The nanobody covered a mostly helical surface of its target, a DHHA1 domain-containing protein from flowering plants. Two helices supplied a mixture of nonpolar and charged side chains, and a short loop led from one of them into a strand at the edge of the site. All the structures and rankings described here were predicted by computation, and none was measured in an experiment.

Target sequence: MQKAVKVATEMADTAIADGKAFCISPIDVGLDPAAAREAVVKVMEKKGLPIMVFSKDAVTNKAVVYAGVPVNGDTSKGLEVSEWLTAALGPIKGRCGKGKGGLAQGQGTHATHMKEAMDIATEFASMKLR

Starting nanobody sequence: QVQLQESGGGVVGPGGSLRLACAFSGRTDNIALLAWFRQTPGEERDFVAAIDWKEGLQSYGDFVEGRFTITRDNAKNTVNLQMNFLKPEDTADYYCAAIVLDDDDFISFYWGQGTQVTVSS

Co-folded model of the target and the binder:
Amino acid sequence: MQKAVKVATEMADTAIADGKAFCISPIDVGLDPAAAREAVVKVMEKKGLPIMVFSKDAVTNKAVVYAGVPVNGDTSKGLEVSEWLTAALGPIKGRCGKGKGGLAQGQGTHATHMKEAMDIATEFASMKLR
Amino acid sequence: QVQLQESGGGVVGPGGSLRLACAFSGRTDNIALLAWFRQTPGEERDFVAAIDWKEGLQSYGDFVEGRFTITRDNAKNTVNLQMNFLKPEDTADYYCAAIVLDDDDFISFYWGQGTQVTVSS
């Protein structure tokens, strides 16, 4: 059962219903970047919108963040996945990997600030996708 | 590497206005985003407003409802928050924050010291 894909899909449906052009979703996959990637890719395939997912491990105070921006949906929109991830990783003192193909990932060591990270991710996408 | 200094807080009556300023110094060529957050005692910090440094694009928290305006002055290295039609609910410590891309893919997040806004009924 792909609970993370289901949660992310439901969050994407809520975002669309609210008139948003992107989705920010917490998911529960621990620090597993492959599971986070699967959630991002599946939601983009199904819904066609940018998505960023956050998963934390409370024991280690760490988080994994995975982001995707569809390459063929809004090519003129100005939301760059690496810039989006960079903004989101700030509050959790993150480190990002190199993005490619509209996908990027990172991790942070201050997961207690994940709310601030998700707020920044939301507002960054909002300002870029106008 | 980046230092933030807020100013402009104070006490004002309902419906009044205040202008907050955030001066930043140090290396400024790698700032990605500047933001204002606010916090009341015992609560989490709430997003207020943000401006991307490069293009000047703005975003606001829903509670702002068009009452606040964030602006930048790149020549003076400042970001301002004009707050109009203030309500008692706006009483909080207001913090400036900066997201900075440091060397080797590290991202740093800097907070200022905060400036108190009090809207007395």

Residues are numbered sequentially along each chain, without an antibody numbering scheme. The nanobody's framework and CDR2 lay along the target helix that runs from Lys115 to Lys128. CDR3 crossed the other helix, around Thr86 to Pro91, and reached the strand formed by Gly94, Arg95 and Cys96. Each mutant was made from the template, meaning the best design up to that point, and was compared with it.

The first mutant carried Ile107→Ala in CDR3, and it ranked better than the starting design. The isoleucine had rested against the target's Thr86, Leu89, Arg95 and Cys96, with a backbone hydrogen bond to Gly94, whereas the alanine touched only Thr86. Other binder residues made new contacts: Asp105 formed a salt bridge with the target's Arg95, Phe106 reached Gly94, and Trp111 met Glu116. Against that, Leu33 and Phe37 came away from the target's Ile120, and Glu55 lost its salt bridge to Lys128. Removing a bulky, branched side chain may have let the loop settle more comfortably along the strand. This mutant became the template.

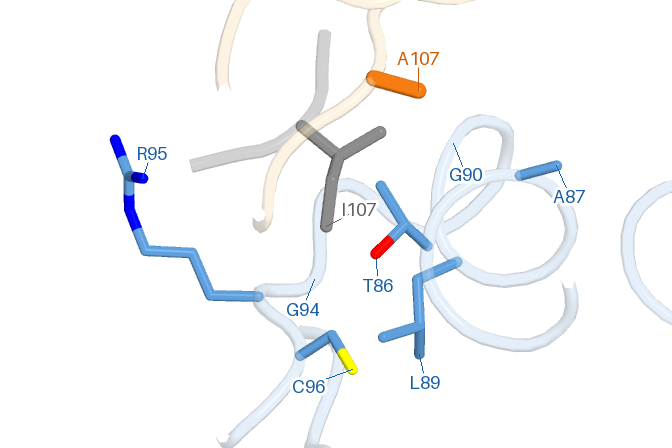
Ile107→Ala near the target's Thr86, Leu89, Gly94, Arg95 and Cys96, with the old side chain in gray, the new one in orange and target residues in blue. Each close-up shows one of several predicted models, with close polar atoms joined by dashes; some don't hold up in repeat predictions, and the text doesn't count them.

Phe106→His, at the neighboring position, left the ranking about the same. The phenyl ring had stretched along the target's Lys93, Gly94 and Arg95, while the smaller, more polar imidazole kept only Arg95. Elsewhere, the binder's Glu55 recovered its salt bridge to Lys128. Either the ring's wider reach mattered little or the two changes offset each other. The template kept phenylalanine.

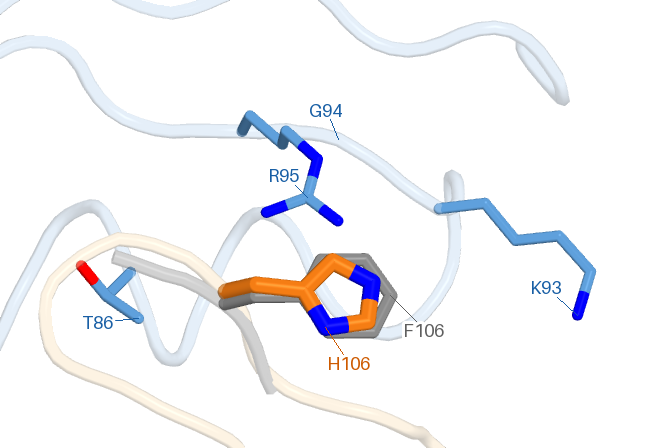
Phe106→His beside the target's Lys93, Gly94 and Arg95.

With Phe109→His, also in CDR3, the design ranked far worse. Phenylalanine had bridged the two target helices, touching Gly90 and Pro91 on one and Ile120 on the other. Histidine held the first pair but lost Ile120, and the binder's Asp105 no longer paired with Arg95. New contacts from the binder's Leu33 and Phe37 to Ile120, and from Leu101 to Thr86, did not make up for this. A polar ring was probably a poor match for such a nonpolar patch, where its nitrogens would give up water for little return.

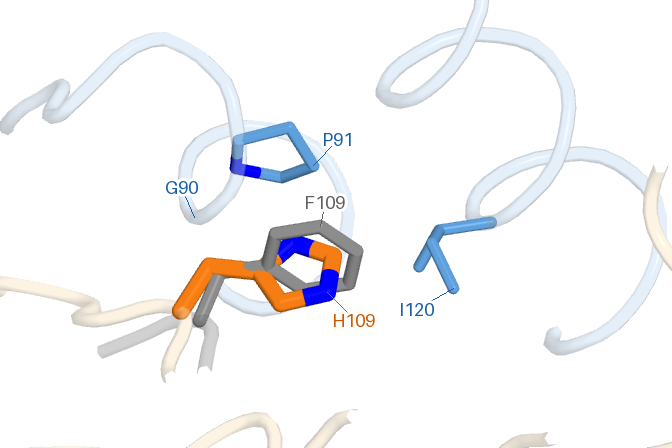
Phe109→His with the target's Gly90, Pro91 and Ile120.

In CDR2, Ser59→Phe ranked far worse than the template. The serine had sat against the target's Glu123 and Met127 and formed a hydrogen bond with Glu123. The mutant could not be placed on the target with confidence, so it offered no new contacts to interpret. Phenylalanine has no hydroxyl to offer a carboxylate, and it may also have been too large for the space.

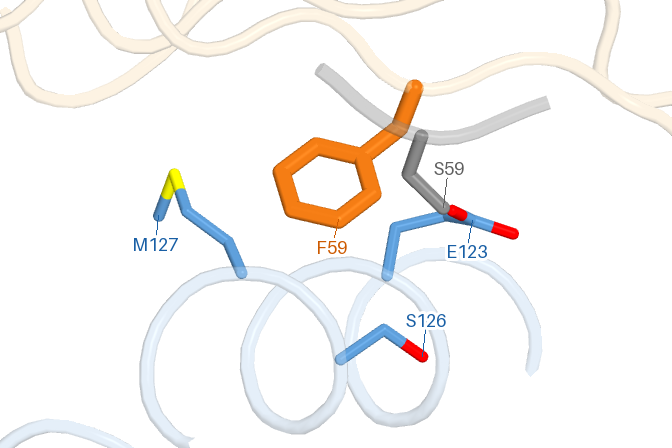
Ser59→Phe and the target's Glu123, Ser126 and Met127.

Back in CDR3, Asp105→Gly gave a mutant that ranked far worse. The aspartate had held the target strand through a salt bridge to Arg95, along with a backbone hydrogen bond and packing at Cys96. Glycine only grazed Cys96, and the binder's Phe106 slipped off Gly94, although Leu33 and Phe37 gained contact with Ile120 and Leu101 with Thr86. Glycine removes the charge and also frees the backbone, so a looser loop may have cost as much as the missing ion pair.

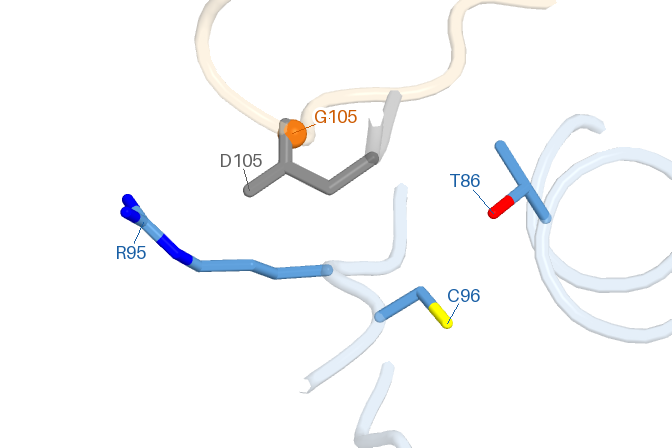
Asp105→Gly near the target's Thr86, Arg95 and Cys96.

Ser59→Pro also ranked far worse, and again the model found no reliable placement for the nanobody. Proline is compact, so bulk alone was an unlikely explanation. It cannot replace serine's hydrogen bond to the target's Glu123, and its ring restricts the backbone, which could have distorted this end of CDR2.

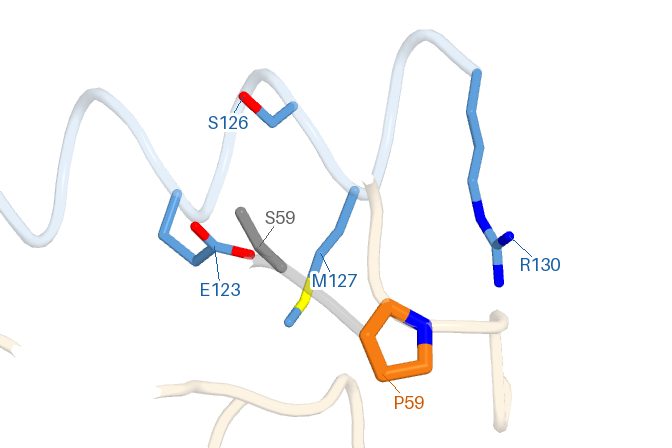
Ser59→Pro with the target's Glu123, Ser126, Met127 and Arg130.

Ser59→Arg likewise ranked far worse. Here the local contacts looked attractive, since arginine formed a salt bridge with the target's Glu123 and lay against Ser126 and Met127. The binder's Phe37 also gained Ile120, but over in CDR3, Asp105 lost its packing against Cys96 and Phe106 lost Gly94. The long side chain may have shifted the whole nanobody on the surface. Taken together, the substitutions suggested that this position needed a small hydrogen-bonding residue on an unstrained backbone, and that complementary charge was not enough.

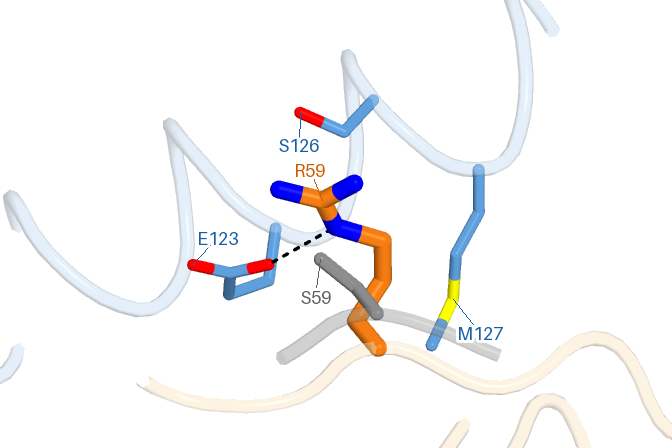
Ser59→Arg alongside the target's Glu123, Ser126 and Met127.

Leu57→Ser, nearby in CDR2, made no appreciable difference to the ranking. Both side chains touched the target's Met127, and the other contacts stayed as they were. Leucine's nonpolar bulk apparently contributed little here, but serine offered no advantage, and the template was unchanged.

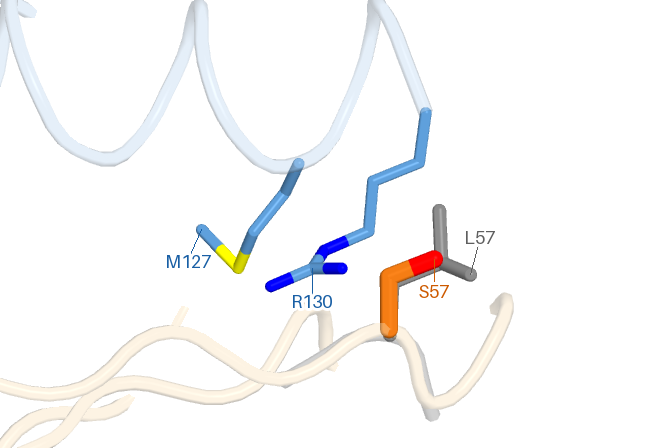
Leu57→Ser near the target's Met127 and Arg130.

The CDR3 mutant Leu101→His ranked worse. Leucine had only brushed the target's Thr86, and histidine did the same. The differences lay elsewhere in the binder, where Asp105 lost its salt bridge to Arg95 and Phe37 gained contact with Ile120. The direct contact did not explain the result, though a rigid polar ring may have fitted poorly within the loop.

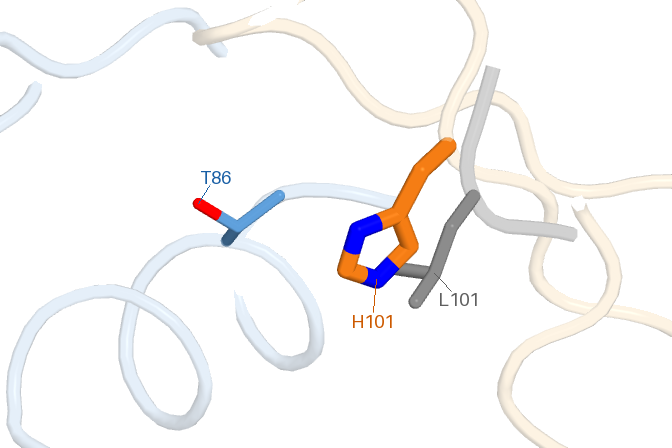
Leu101→His next to the target's Thr86.

For Asp103→Glu, further along CDR3, the ranking was again worse. Aspartate had made only a glancing contact with the target's Arg95, and glutamate had no consistent partner at all. The binder's Leu101 moved onto Thr86, while the salt bridge between Asp105 and Arg95 disappeared. Since the charge was the same, the extra methylene was the likely cause, perhaps by disturbing how this acidic stretch of loop faced the arginine.

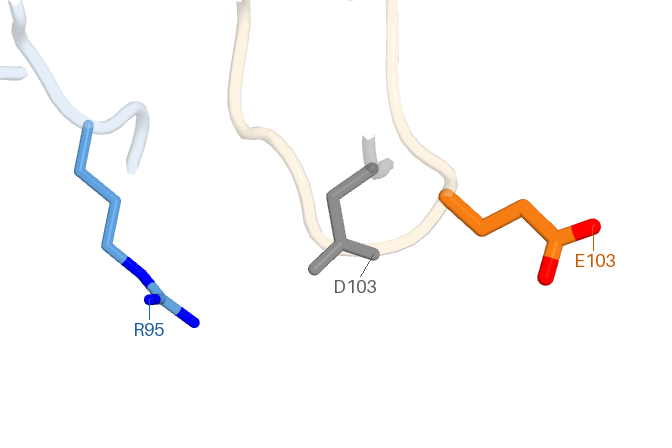
Asp103→Glu and the target's Arg95.

Ile51→Leu in CDR2 ranked about level with the template. Either isomer lay at the very margin of the target's Met127, as expected of a residue with little direct part in the interface. The binder's Asp52 gained contact with Met127 and Asp103 formed a salt bridge with Arg95, but these additions brought no clear benefit, and isoleucine stayed.

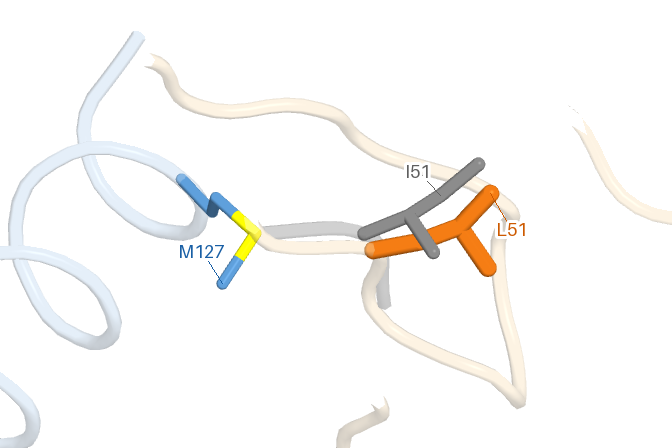
Ile51→Leu near the target's Met127.

Phe109→Met ranked better and became the new template. Like phenylalanine, and unlike histidine, methionine touched both Pro91 and Ile120 of the target, and its backbone now formed a hydrogen bond with that of Gly90. The binder's Leu33 and Phe37 also closed onto Ile120 and Asp52 onto Met127, although Asp105 lost its packing against Cys96. The position therefore seemed to need a nonpolar side chain long enough to span the helices, with no requirement for a ring. Methionine's flexibility may have allowed the backbone a better approach.

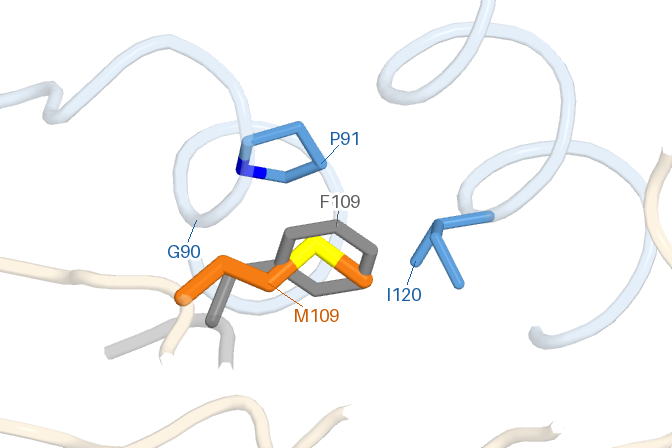
Phe109→Met with the target's Gly90, Pro91 and Ile120.

On this template, Leu57→Glu scarcely moved the ranking. Glutamate kept the contact with the target's Met127 and added a salt bridge to Lys128. However, the binder's Glu55 lost its own bridge to that lysine, and Asp52 left Met127. One acid seems simply to have replaced another, and as with serine, the position proved tolerant. Leucine was retained.

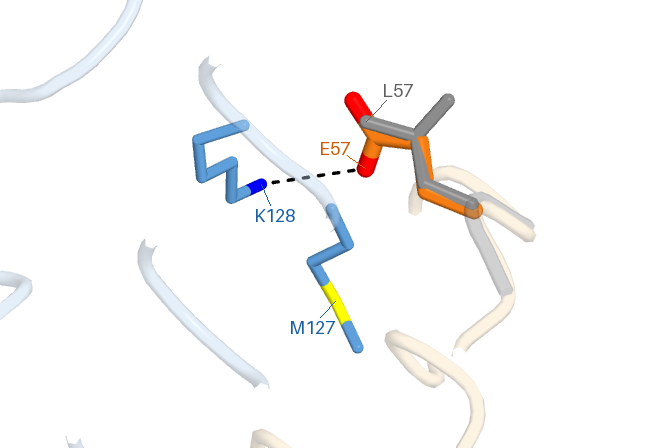
Leu57→Glu beside the target's Met127 and Lys128.

Leu101→Val ranked better, and it was carried forward as the template. Leucine by now rested against the target's Thr86, and valine preserved that contact. The binder's Asp104 gained a hydrogen bond to Arg95 involving the backbone, while Asp105 lost both its packing and its salt bridge there, and Leu33 left Ile120. Histidine at position 101 had broken the same salt bridge with the opposite outcome, so that bridge alone could not account for the rankings. More plausibly, a compact nonpolar residue suited the loop and let it engage the arginine in another way.

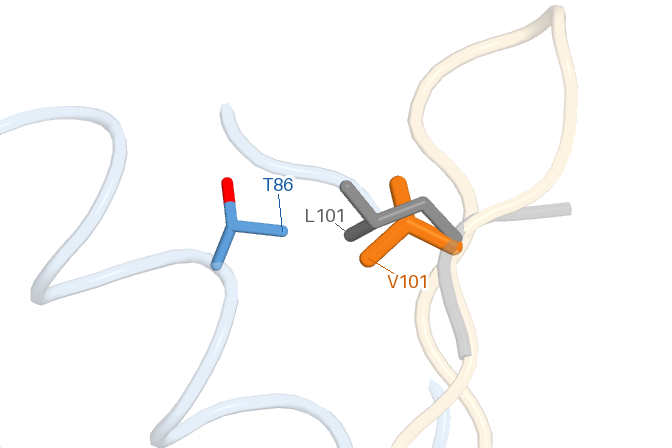
Leu101→Val next to the target's Thr86.

Gln58→Thr in CDR2 ranked essentially the same as the template. Glutamine had barely reached the target's Met127, and the threonine mutant instead made a backbone hydrogen bond with Arg130. That bond lay at the very end of the target chain, where mobility may have limited its value. The mutation was not kept.

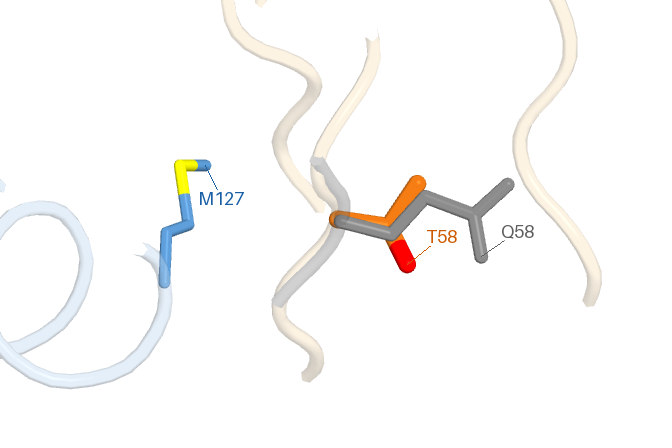
Gln58→Thr near the target's Met127.

The best design overall combined Ile107→Ala, Phe109→Met and Leu101→Val, all in CDR3. It ranked far better than the starting nanobody, and its interface was predicted with confidence. In this model, Ala107 touched the target's Leu89 as well as Thr86, and made the backbone hydrogen bond to Gly94 that isoleucine had originally made.

Final nanobody sequence: QVQLQESGGGVVGPGGSLRLACAFSGRTDNIALLAWFRQTPGEERDFVAAIDWKEGLQSYGDFVEGRFTITRDNAKNTVNLQMNFLKPEDTADYYCAAIVVDDDDFASMYWGQGTQVTVSS

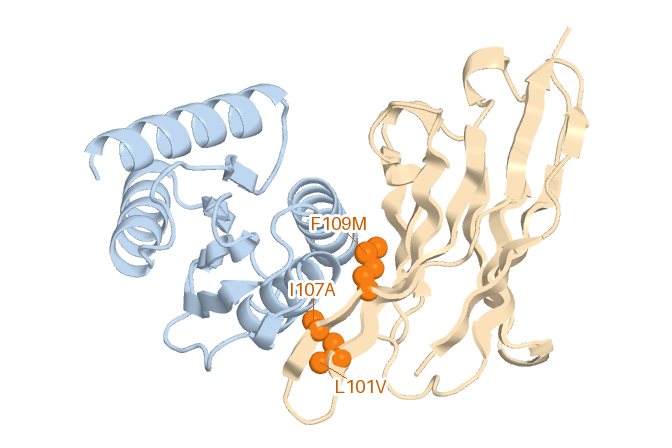
The final complex, with the target in pale blue, the nanobody in pale orange and the side chains that differ from the start as orange spheres.

Along the target's Lys115 to Lys128 helix, the predictions favored a small hydrogen-bonding side chain, serine, at binder position 59 facing Glu123. Phenylalanine, proline and arginine there were all heavily penalized. The final model also placed the binder's aromatic Phe37, Phe47 and Trp111 against this helix and its acidic Asp52 and Glu55 at Lys128, though none of these was varied. Positions 51, 57 and 58 tolerated the changes tried, and extra polar contacts from them brought no clear gain.

Across the rest of the site, the predictions favored a CDR3 with compact nonpolar residues at 101 and 107 against the target's Thr86. They also favored a flexible nonpolar side chain at 109, spanning Pro91 and Ile120 while the loop's backbone bonded to Gly90 and Gly94. Near the target's Arg95, aspartate was preferred to glutamate at 103 and to glycine at 105, even though the final model had no Asp105 salt bridge. Histidine was best avoided at 101 and 109, though tolerated at 106. Overall, side chains that fitted the available space were favored over those that merely added contacts.